Mutating a minibinder against a Halomonas helix-hairpin-helix protein

The target was a helix-hairpin-helix DNA-binding motif class 1 domain-containing protein from Halomonas, possibly a single domain of it.

Target sequence: MKTLLKALSLSLLLGTASMALAQEVAPININTADAELLAELPGIGNAKAQAIIDERDANGPFDSVDALARVNGIGEATVANLRDQVEY

Starting binder, a 91-residue minibinder: SLFLRSQLKMTTRMMIEPVKGEGPETDPAQIKKLLSILYKLDKAIDENDLKEMDLMIQKVQQRVRKYPFANPKIKQYAVLLHPIFKALEAQ

Co-folded model of the target and the binder:
């Protein structure tokens, strides 16, 4: 029983490790991240991070990365720079 | 599912000792920050707090994206957290 459980856990880890080798570190979700995490994005400081949270709280979750441009202080150049580091 | 939550917990726990064992070249502040996030993730898994799990996993991912920890197992385990969590969330 213990040996079988260890083998199953190891096999699952190896299987999921193979999936991870095919993929990079996952992007930041702009709809669930907190201000601290959002502030780590290029061109996003503490004020803009809070503005993102205020916008999604007031008007609902973003339905695209480009929708970030509706946030005051976030323009198309900023969106272009962070596009590959986020998901929605 | 109990199985997916158990896998997420094991993956999280498998990171702790490699992070503690980082050598003198690794910034101690980065070690401390990642350990803090991992302990919070471990607690969130025990509490089945999906929102907190999601947030802590994203913070783990960002730490390993931004800082090159020396032990390759740290990133190898870190990238597993997201797909396991997404499968758990989909149940």
């Amino acid at each position: 029983m213990k040996t079988l459980l260890k083998a199953l856990s190891l096999s699952l880890l190896l299987g999921t490790a193979s999936m991870a080798l095919a993929q990079e570190v996952a992007p930041i979700n702009i709809n669930t991240a907190d201000a601290e995490l959002l502030a780590e994005l290029p061109g996003i400081g503490n004020a803009k991070a809070q503005a993102i949270i205020d916008e999604r709280d007031a008007n609902g979750p973003f339905d695209s990365v480009d929708a970030l441009a509706r946030v005051n202080g976030i323009g198309e150049a900023t969106v272009a720079n962070l596009r590959d580091q986020v998901e929605y | 599912s109990l199985f997916l939550r158990s896998q997420l917990k094991m993956t999280t726990r498998m990171m702790i000792e490699p992070v503690k064992g980082e050598g003198p070249e690794t910034d101690p502040a980065q070690i401390k920050k990642l350990l803090s996030i991992l302990y919070k993730l471990d607690k969130a898994i025990d509490e089945n707090d999906l929102k907190e799990m999601d947030l802590m996993i994203q913070k783990v991912q960002q730490r390993v994206r931004k800082y090159p920890f020396a032990n390759p197992k740290i990133k190898q385990y870190a990238v597993l957290l997201h797909p396991i969590f997404k499968a758990l969330e989909a149940q």

The site combined a target loop, running from V25 to D34, with the helix that carries E36, L37 and E40. It offered nonpolar side chains (V25, A26, I28, L37), hydrogen-bonding groups (T32 and the backbone of N29) and an acidic patch (D34, E36, E40). The starting binder met it mainly with helix 3, helped by K33 on helix 2 and by V79 and H82 on helix 4.

Nothing here was tested at the bench: all structures and effects on binding were a model's predictions. Each mutant was built on the current lead, the best design up to that point, and compared with it.

Mutant 1. D54E lengthened an acidic side chain on binder helix 3 that hydrogen-bonded to target T32. Following this mutation, the binder was predicted to bind much less tightly, and the starting design remained the lead. The model could not place the mutant with confidence. Since the charge was unchanged, the extra methylene may have carried the carboxylate beyond its best position.

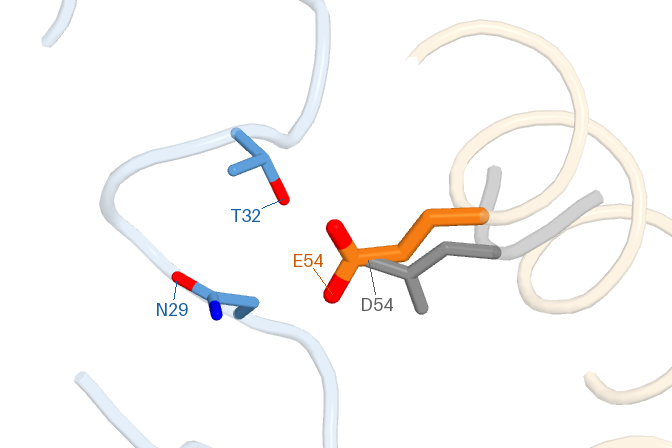
D54E near target N29 and T32, with the old side chain in gray, the new one in orange and target residues in blue. Only one of the repeated predictions is pictured each time, with dashes for its possible hydrogen bonds; the text goes by what most predictions agree on, which may be fewer bonds.

Mutant 2. K59Y+L80M changed a binder lysine that formed salt bridges with target D34 and E36 and lay against L37, plus a helix 4 leucine with no lasting target contact. The variant was predicted to bind more tightly and became the current lead. In a shifted pose, Y59 hydrogen-bonded to both target acids and packed against them and L37, while M80 only grazed target L14. A tyrosine can cover surface while still offering a polar group, which made it the likelier contributor, although the mutations were not separated.

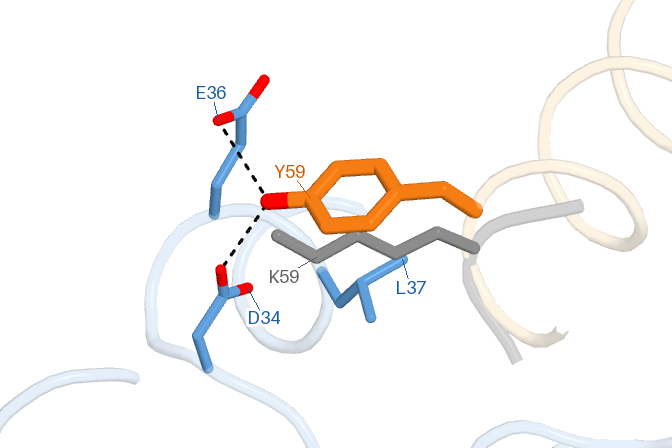
K59Y with target D34, E36 and L37.

Mutant 3. In Q58R+V79P+I84A, binder Q58 had hydrogen-bonded to target T32 and the N29 backbone while resting on N29 and L37. Binder V79 had contacted target L21 and V25, and I84 had brushed L13. In summary, this was a large predicted setback, and no reliable complex emerged. Arginine may have been too long for the glutamine's place, and proline tends to disrupt helices, but the blame could not be assigned.

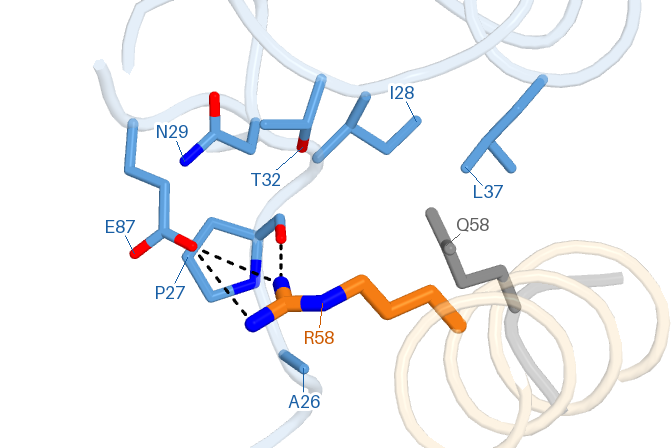
Q58R among target residues including N29, T32 and L37.

Mutant 4. Q58E changed that same binder glutamine by itself, turning the amide that met target N29 and T32 into a carboxylate. According to the model, it likely diminished binding greatly, and no trustworthy pose was found. Glutamate has nearly the same shape but cannot donate a hydrogen bond. The likely costs were that lost donor and a negative charge pressed against an already acidic target.

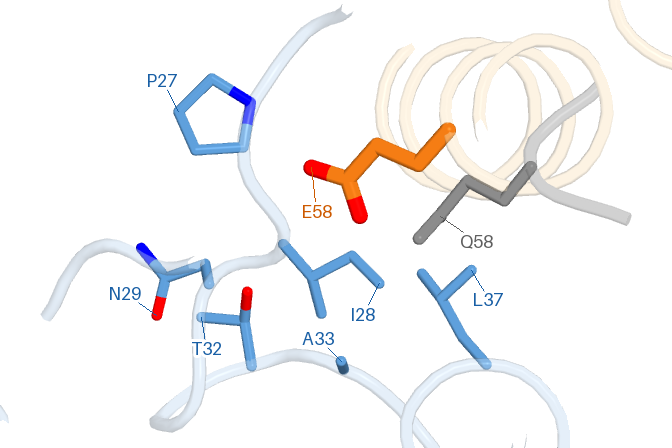
Q58E beside target N29, T32, A33 and L37.

Mutant 5. Q61N shortened a binder side chain that lay on target V25 and A26 and hydrogen-bonded to the A26 backbone. After this change, the binder was expected to bind far more tightly, and it became the current lead. N61 touched only V25, while binder K75 and V79 gained packing against target E24. Other contacts disappeared, including the salt bridge from binder K33 to target E36. The shorter residue may have let helix 4 settle against the loop, but these exchanges did not clearly explain so large a gain.

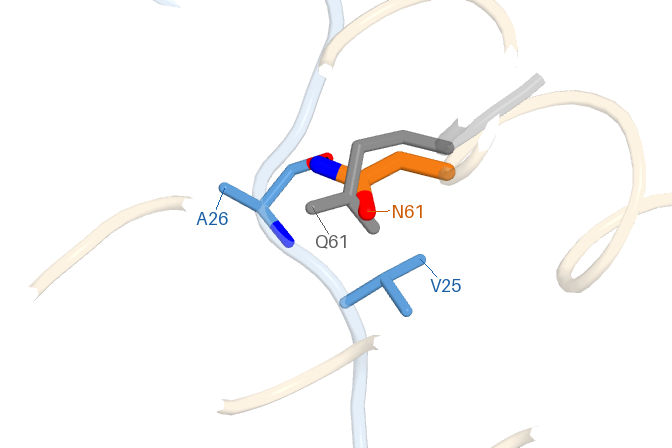
Q61N next to target V25 and A26.

Mutant 6. D54Y+H82L replaced the binder aspartate bonded to target T32 and the histidine resting on target A26. This variant was predicted to bind far less tightly than the current lead. The pose moved: Y54 leaned on T32 and hydrogen-bonded to N29 instead, and L82 scarcely reached A26. A bulky ring at 54 may have displaced the binder, though the weakened contact at 82 could also have mattered.

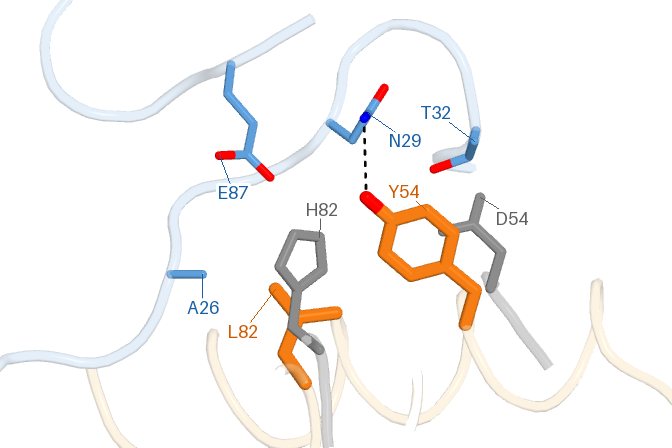
D54Y+H82L with target A26, N29, T32 and E87.

Mutant 7. Q58N+N61L+K75N altered binder Q58, which bonded to target N29 and T32, and N61, which touched target V25. It also removed the lysine that paired with target E24 and bonded to the Q23 backbone. The computed verdict was a major setback, with no convincing placement of the binder. Several contacts along the target loop were disturbed together, so no single cause stood out.

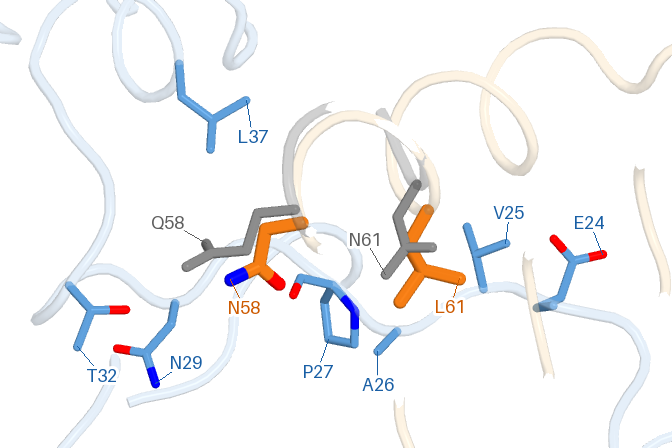
Q58N and N61L near target V25, N29, T32 and L37, with the mutant overlaid on the earlier design's pose.

Mutant 8. L4V trimmed a leucine on binder helix 1 that only skimmed target L10. The model suggested essentially no effect on binding, and the lead was kept. V4 made no persistent contact, and binder K75 lost its hydrogen bond to the target Q23 backbone. Neither interaction appeared to contribute much.

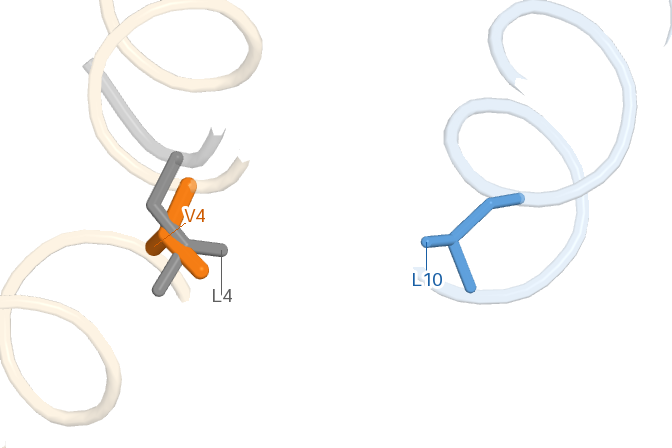
L4V near target L10.

Mutant 9. F3Y added a hydroxyl to the binder ring that packed against target L10. With it, the binder was expected to bind about as tightly as the current lead, which stayed in place. Y3 left L10 and lightly touched target L8 and S9, suggesting that this end of helix 1 was peripheral.

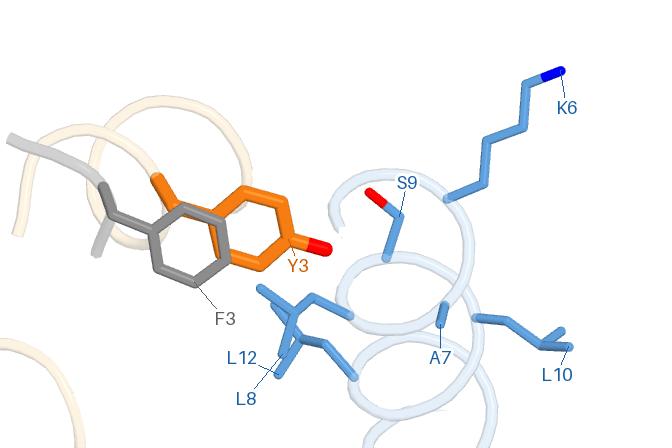
F3Y beside target L8, S9, L10 and their neighbors.

Mutant 10. Q58E+M80F combined a carboxylate at the binder's contact with target N29 and T32 with a ring in place of M80, which had lain against target G15. The double mutant was predicted to bind much less tightly, and the model gave no dependable pose. Q58E had done the same by itself in mutant 4, so little could be learned about F80 except that it offered no rescue.

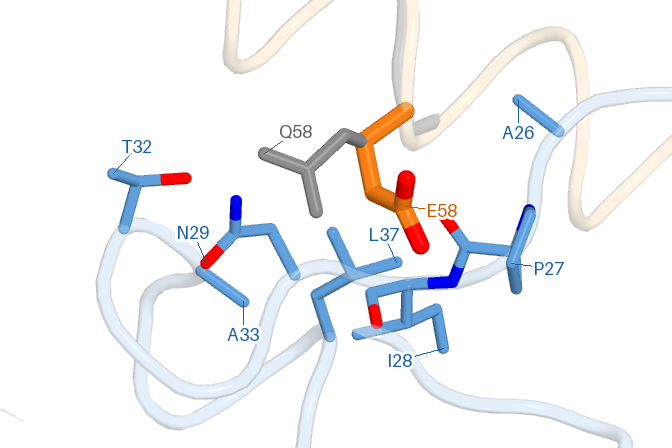
Q58E near target N29, T32 and L37, with the mutant superimposed on the earlier design's pose.

Mutant 11. R65E reversed the charge of a binder residue that packed on target V25 and hydrogen-bonded to the A26 backbone. The prediction amounted to a severe setback, and the complex could not be modelled confidently. Arginine supplies a long nonpolar stem and donors for backbone carbonyls. Glutamate offers less stem and no donor, and it may also have been repelled by the target's acids.

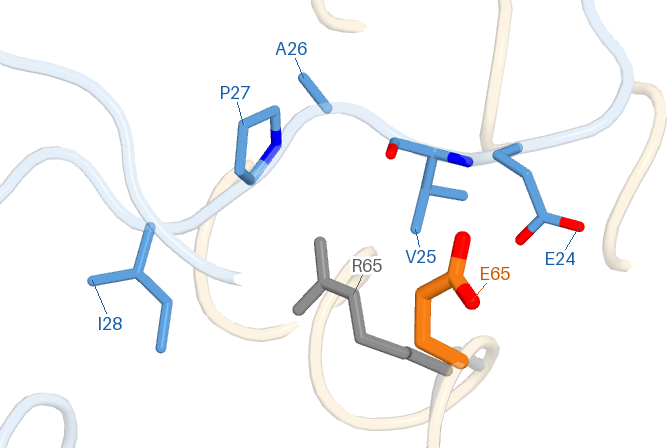
R65E beside target E24 through I28, with the mutant laid onto the earlier design's pose.

Mutant 12. L2F+K32Q+Q62M changed two binder residues that made no regular target contact, along with Q62, which sat against target I28, L37 and E40 and hydrogen-bonded to E40. By the model's account, the set likely enhanced binding, and it became the current lead. F2 and Q32 stayed clear of the target, while M62 kept the glutamine's packing and also reached target L41. The pose shifted, with binder K66 gaining a salt bridge to target E40, V79 meeting A20 and P83 meeting T16. A flexible, nonpolar methionine plausibly suited this largely hydrophobic patch, although it was never tested alone.

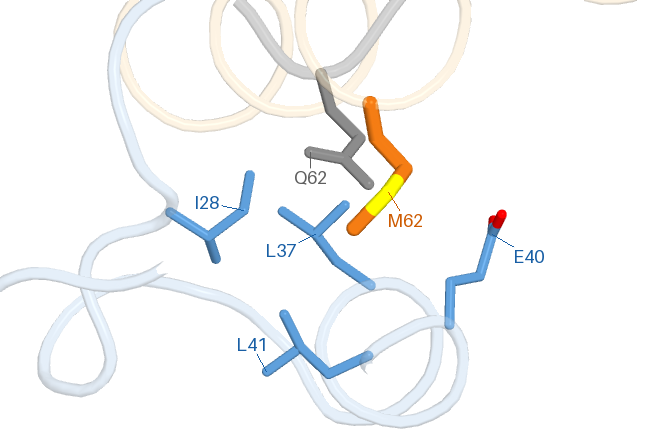
Q62M among target I28, L37, E40 and L41.

Mutant 13. Q58N+P83Y shortened the binder amide that bonded to target N29 and T32 and replaced the proline lying on target T16. Following these mutations, predicted binding was much weaker. N58 kept both hydrogen bonds and packed on target I28 and L37, while Y83 moved to target M19. Binder K66 lost its salt bridge to target E40. A shorter amide might have held its bonds only at the expense of the surrounding fit, but the new tyrosine could equally have been responsible.

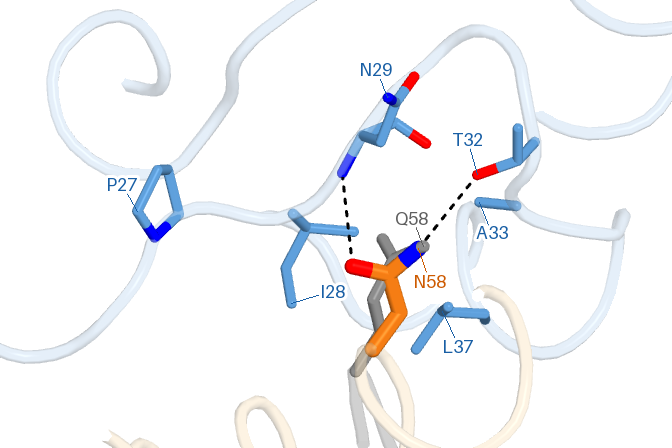
Q58N with target I28, N29, T32 and L37.

Mutant 14. D54E+Q58M+A78F replaced the binder residues that hydrogen-bonded to target T32, plus an alanine at the fringe of target V25. The variant was expected to bind far less tightly than the current lead. In an altered pose, E54 bonded to target N29 and T32 but came close to the like charge of E87. M58 packed on target I28, N29, A33 and L37 without hydrogen bonds, F78 found no stable partner, and binder M62 lost target I28. Charge repulsion and missing polar bonds were both plausible costs, and the former might also have applied in mutant 1.

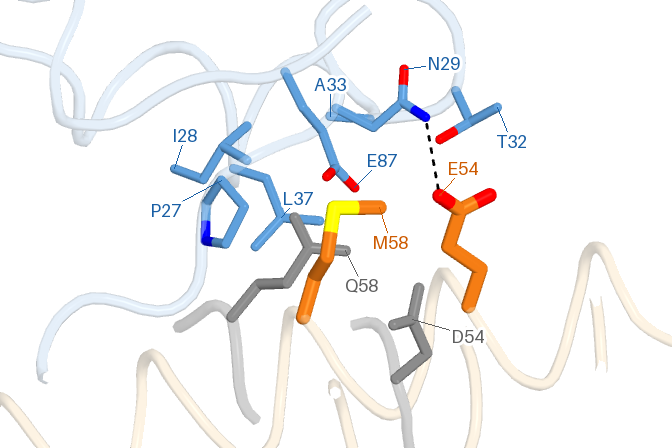
Q58M and D54E near target N29, T32, L37 and E87.

Mutant 15. Y59F+R63G+A87M removed the binder hydroxyl that bonded to target D34 and E36, removed the arginine paired with target E40, and enlarged an alanine away from the interface. Overall, the change was predicted to be neutral, and the lead stood. F59 still packed on target D34, E36 and L37, whereas G63 and M87 made no steady contact. Binder K33 picked up a salt bridge to E40 as K66 lost its own. This suggested that the ring at 59 mattered more than its hydroxyl, and that E40 could accept different partners.

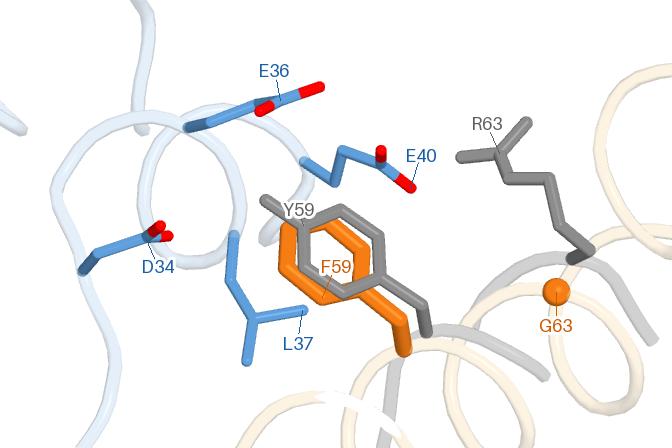
Y59F and R63G with target D34, E36, L37 and E40.

Mutant 16. N61Q+R63S+P83E restored the binder's original glutamine where N61 touched target V25, and replaced the residues contacting target E40 and T16. The model indicated little or no change in binding, so the lead was retained. Q61 regained its contacts with target A26, S63 made none, and E83 brushed target T16, M19 and Q23. Binder K33 again paired with E40. Given mutant 5, the result implied that asparagine's advantage depended on the surrounding sequence or was offset here by the other mutations.

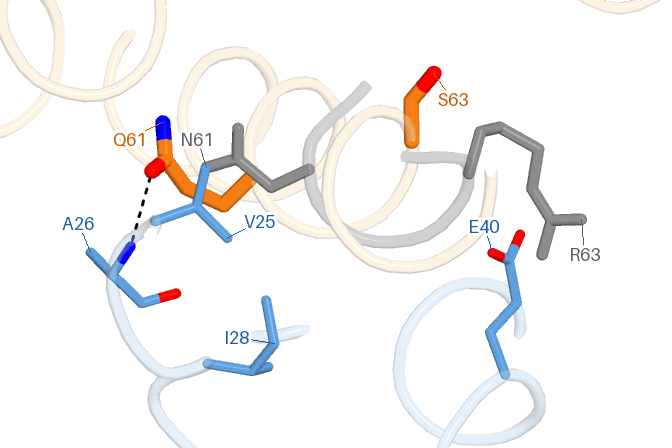
N61Q and R63S near target V25, A26, I28 and E40.

Mutant 17. Q58L put a nonpolar side chain where the binder's glutamine bonded to target N29 and T32 and touched L37. With this substitution, the binder was computed to bind much less tightly, and its position on the target became uncertain. Leucine could in principle pack on L37, but it would leave the target's polar groups without a partner. Together with Q58E, this pointed to a need for the amide itself.

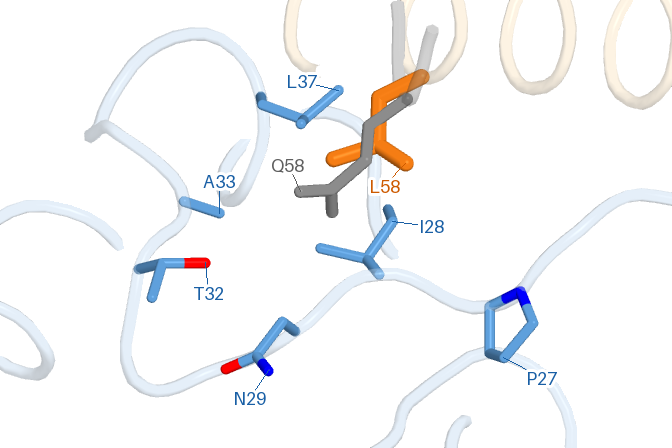
Q58L among target N29, T32, A33 and L37.

Mutant 18. Y59V+A87V exchanged the binder ring covering target D34, E36 and L37 for a small branched residue, and changed the non-contacting A87. This variant was expected to bind far less tightly, and no credible pose was obtained. Because mutant 15 had tolerated F59 and M87, loss of the ring was the likelier cause. Valine has little reach and is also a relatively poor helix former.

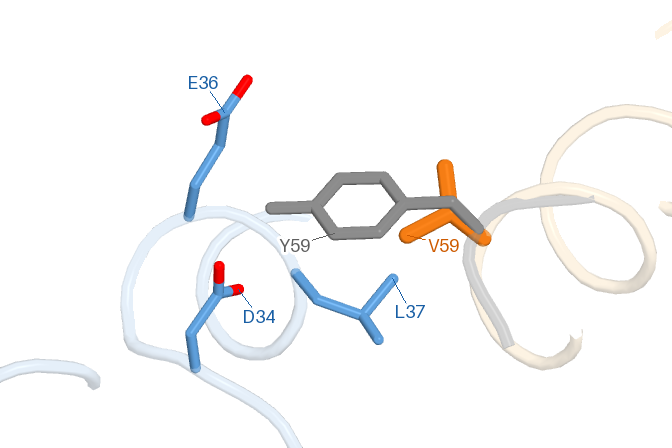
Y59V near target D34, E36 and L37, with the mutant overlaid on the earlier design's pose.

Mutant 19. F3Y+Q7E+K66F changed the binder residues packed against target L10 and L13, and the lysine that bonded to both the side chain and backbone of target E40. On balance, it was a predicted setback, and the lead was unchanged. Y3 and E7 lost steady contact, F66 turned to target Q85, and binder P83 left target T16. F3Y alone had been neutral on an earlier lead, so Q7E or K66F probably accounted for the decline.

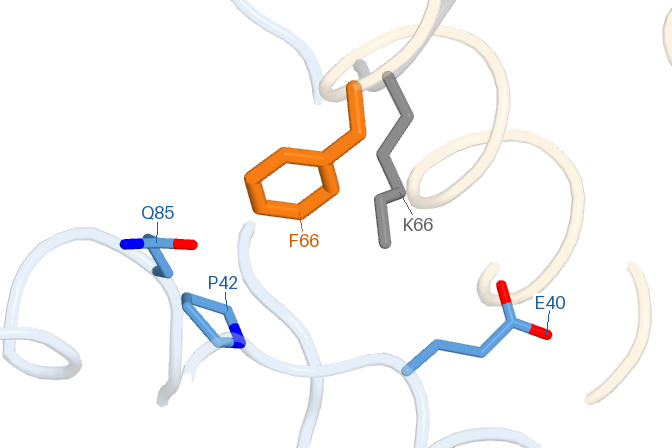
K66F with target E40, P42 and Q85.

The best design overall was mutant 12, which carried L2F+K32Q+K59Y+Q61N+Q62M+L80M. It was predicted to bind far better than the starting binder, through a confidently modelled interface.

Final binder: SFFLRSQLKMTTRMMIEPVKGEGPETDPAQIQKLLSILYKLDKAIDENDLKEMDLMIQYVNMRVRKYPFANPKIKQYAVMLHPIFKALEAQ

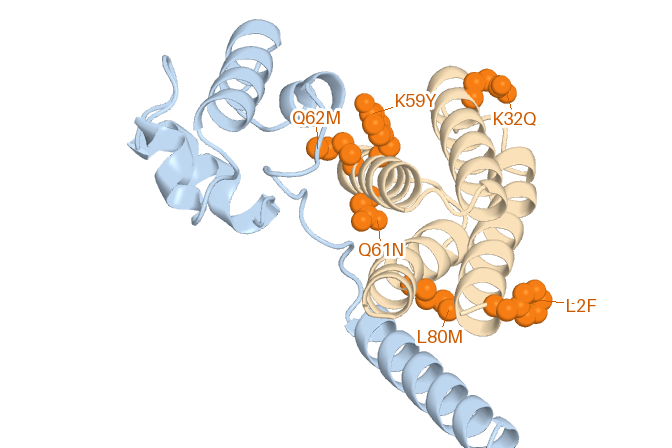
The whole final complex, with the target in pale blue, the binder in pale orange and side chains that differ from the start as orange spheres.

For this target, the predictions favored an interface carried by binder helix 3. At its center were a short acid at 54 and a glutamine at 58, both bonded to target T32, with Q58 also reaching the N29 backbone. They favored an aromatic ring at 59 over target D34, E36 and L37, and arginine at 65 against the V25 loop. Methionine at 62 suited the patch formed by target I28, L37 and L41, though it arrived with other mutations. Asparagine at 61 helped greatly in one background, while glutamine served in another. A basic residue near target E40 seemed useful, but it did not have to be R63.

The predictions argued against lengthening residue 54 and against every replacement tried at 58, most directly glutamate and leucine. They also disfavored an acid at 65 and, probably, a small side chain at 59. Conservative changes at binder positions 3 and 4 made little computed difference.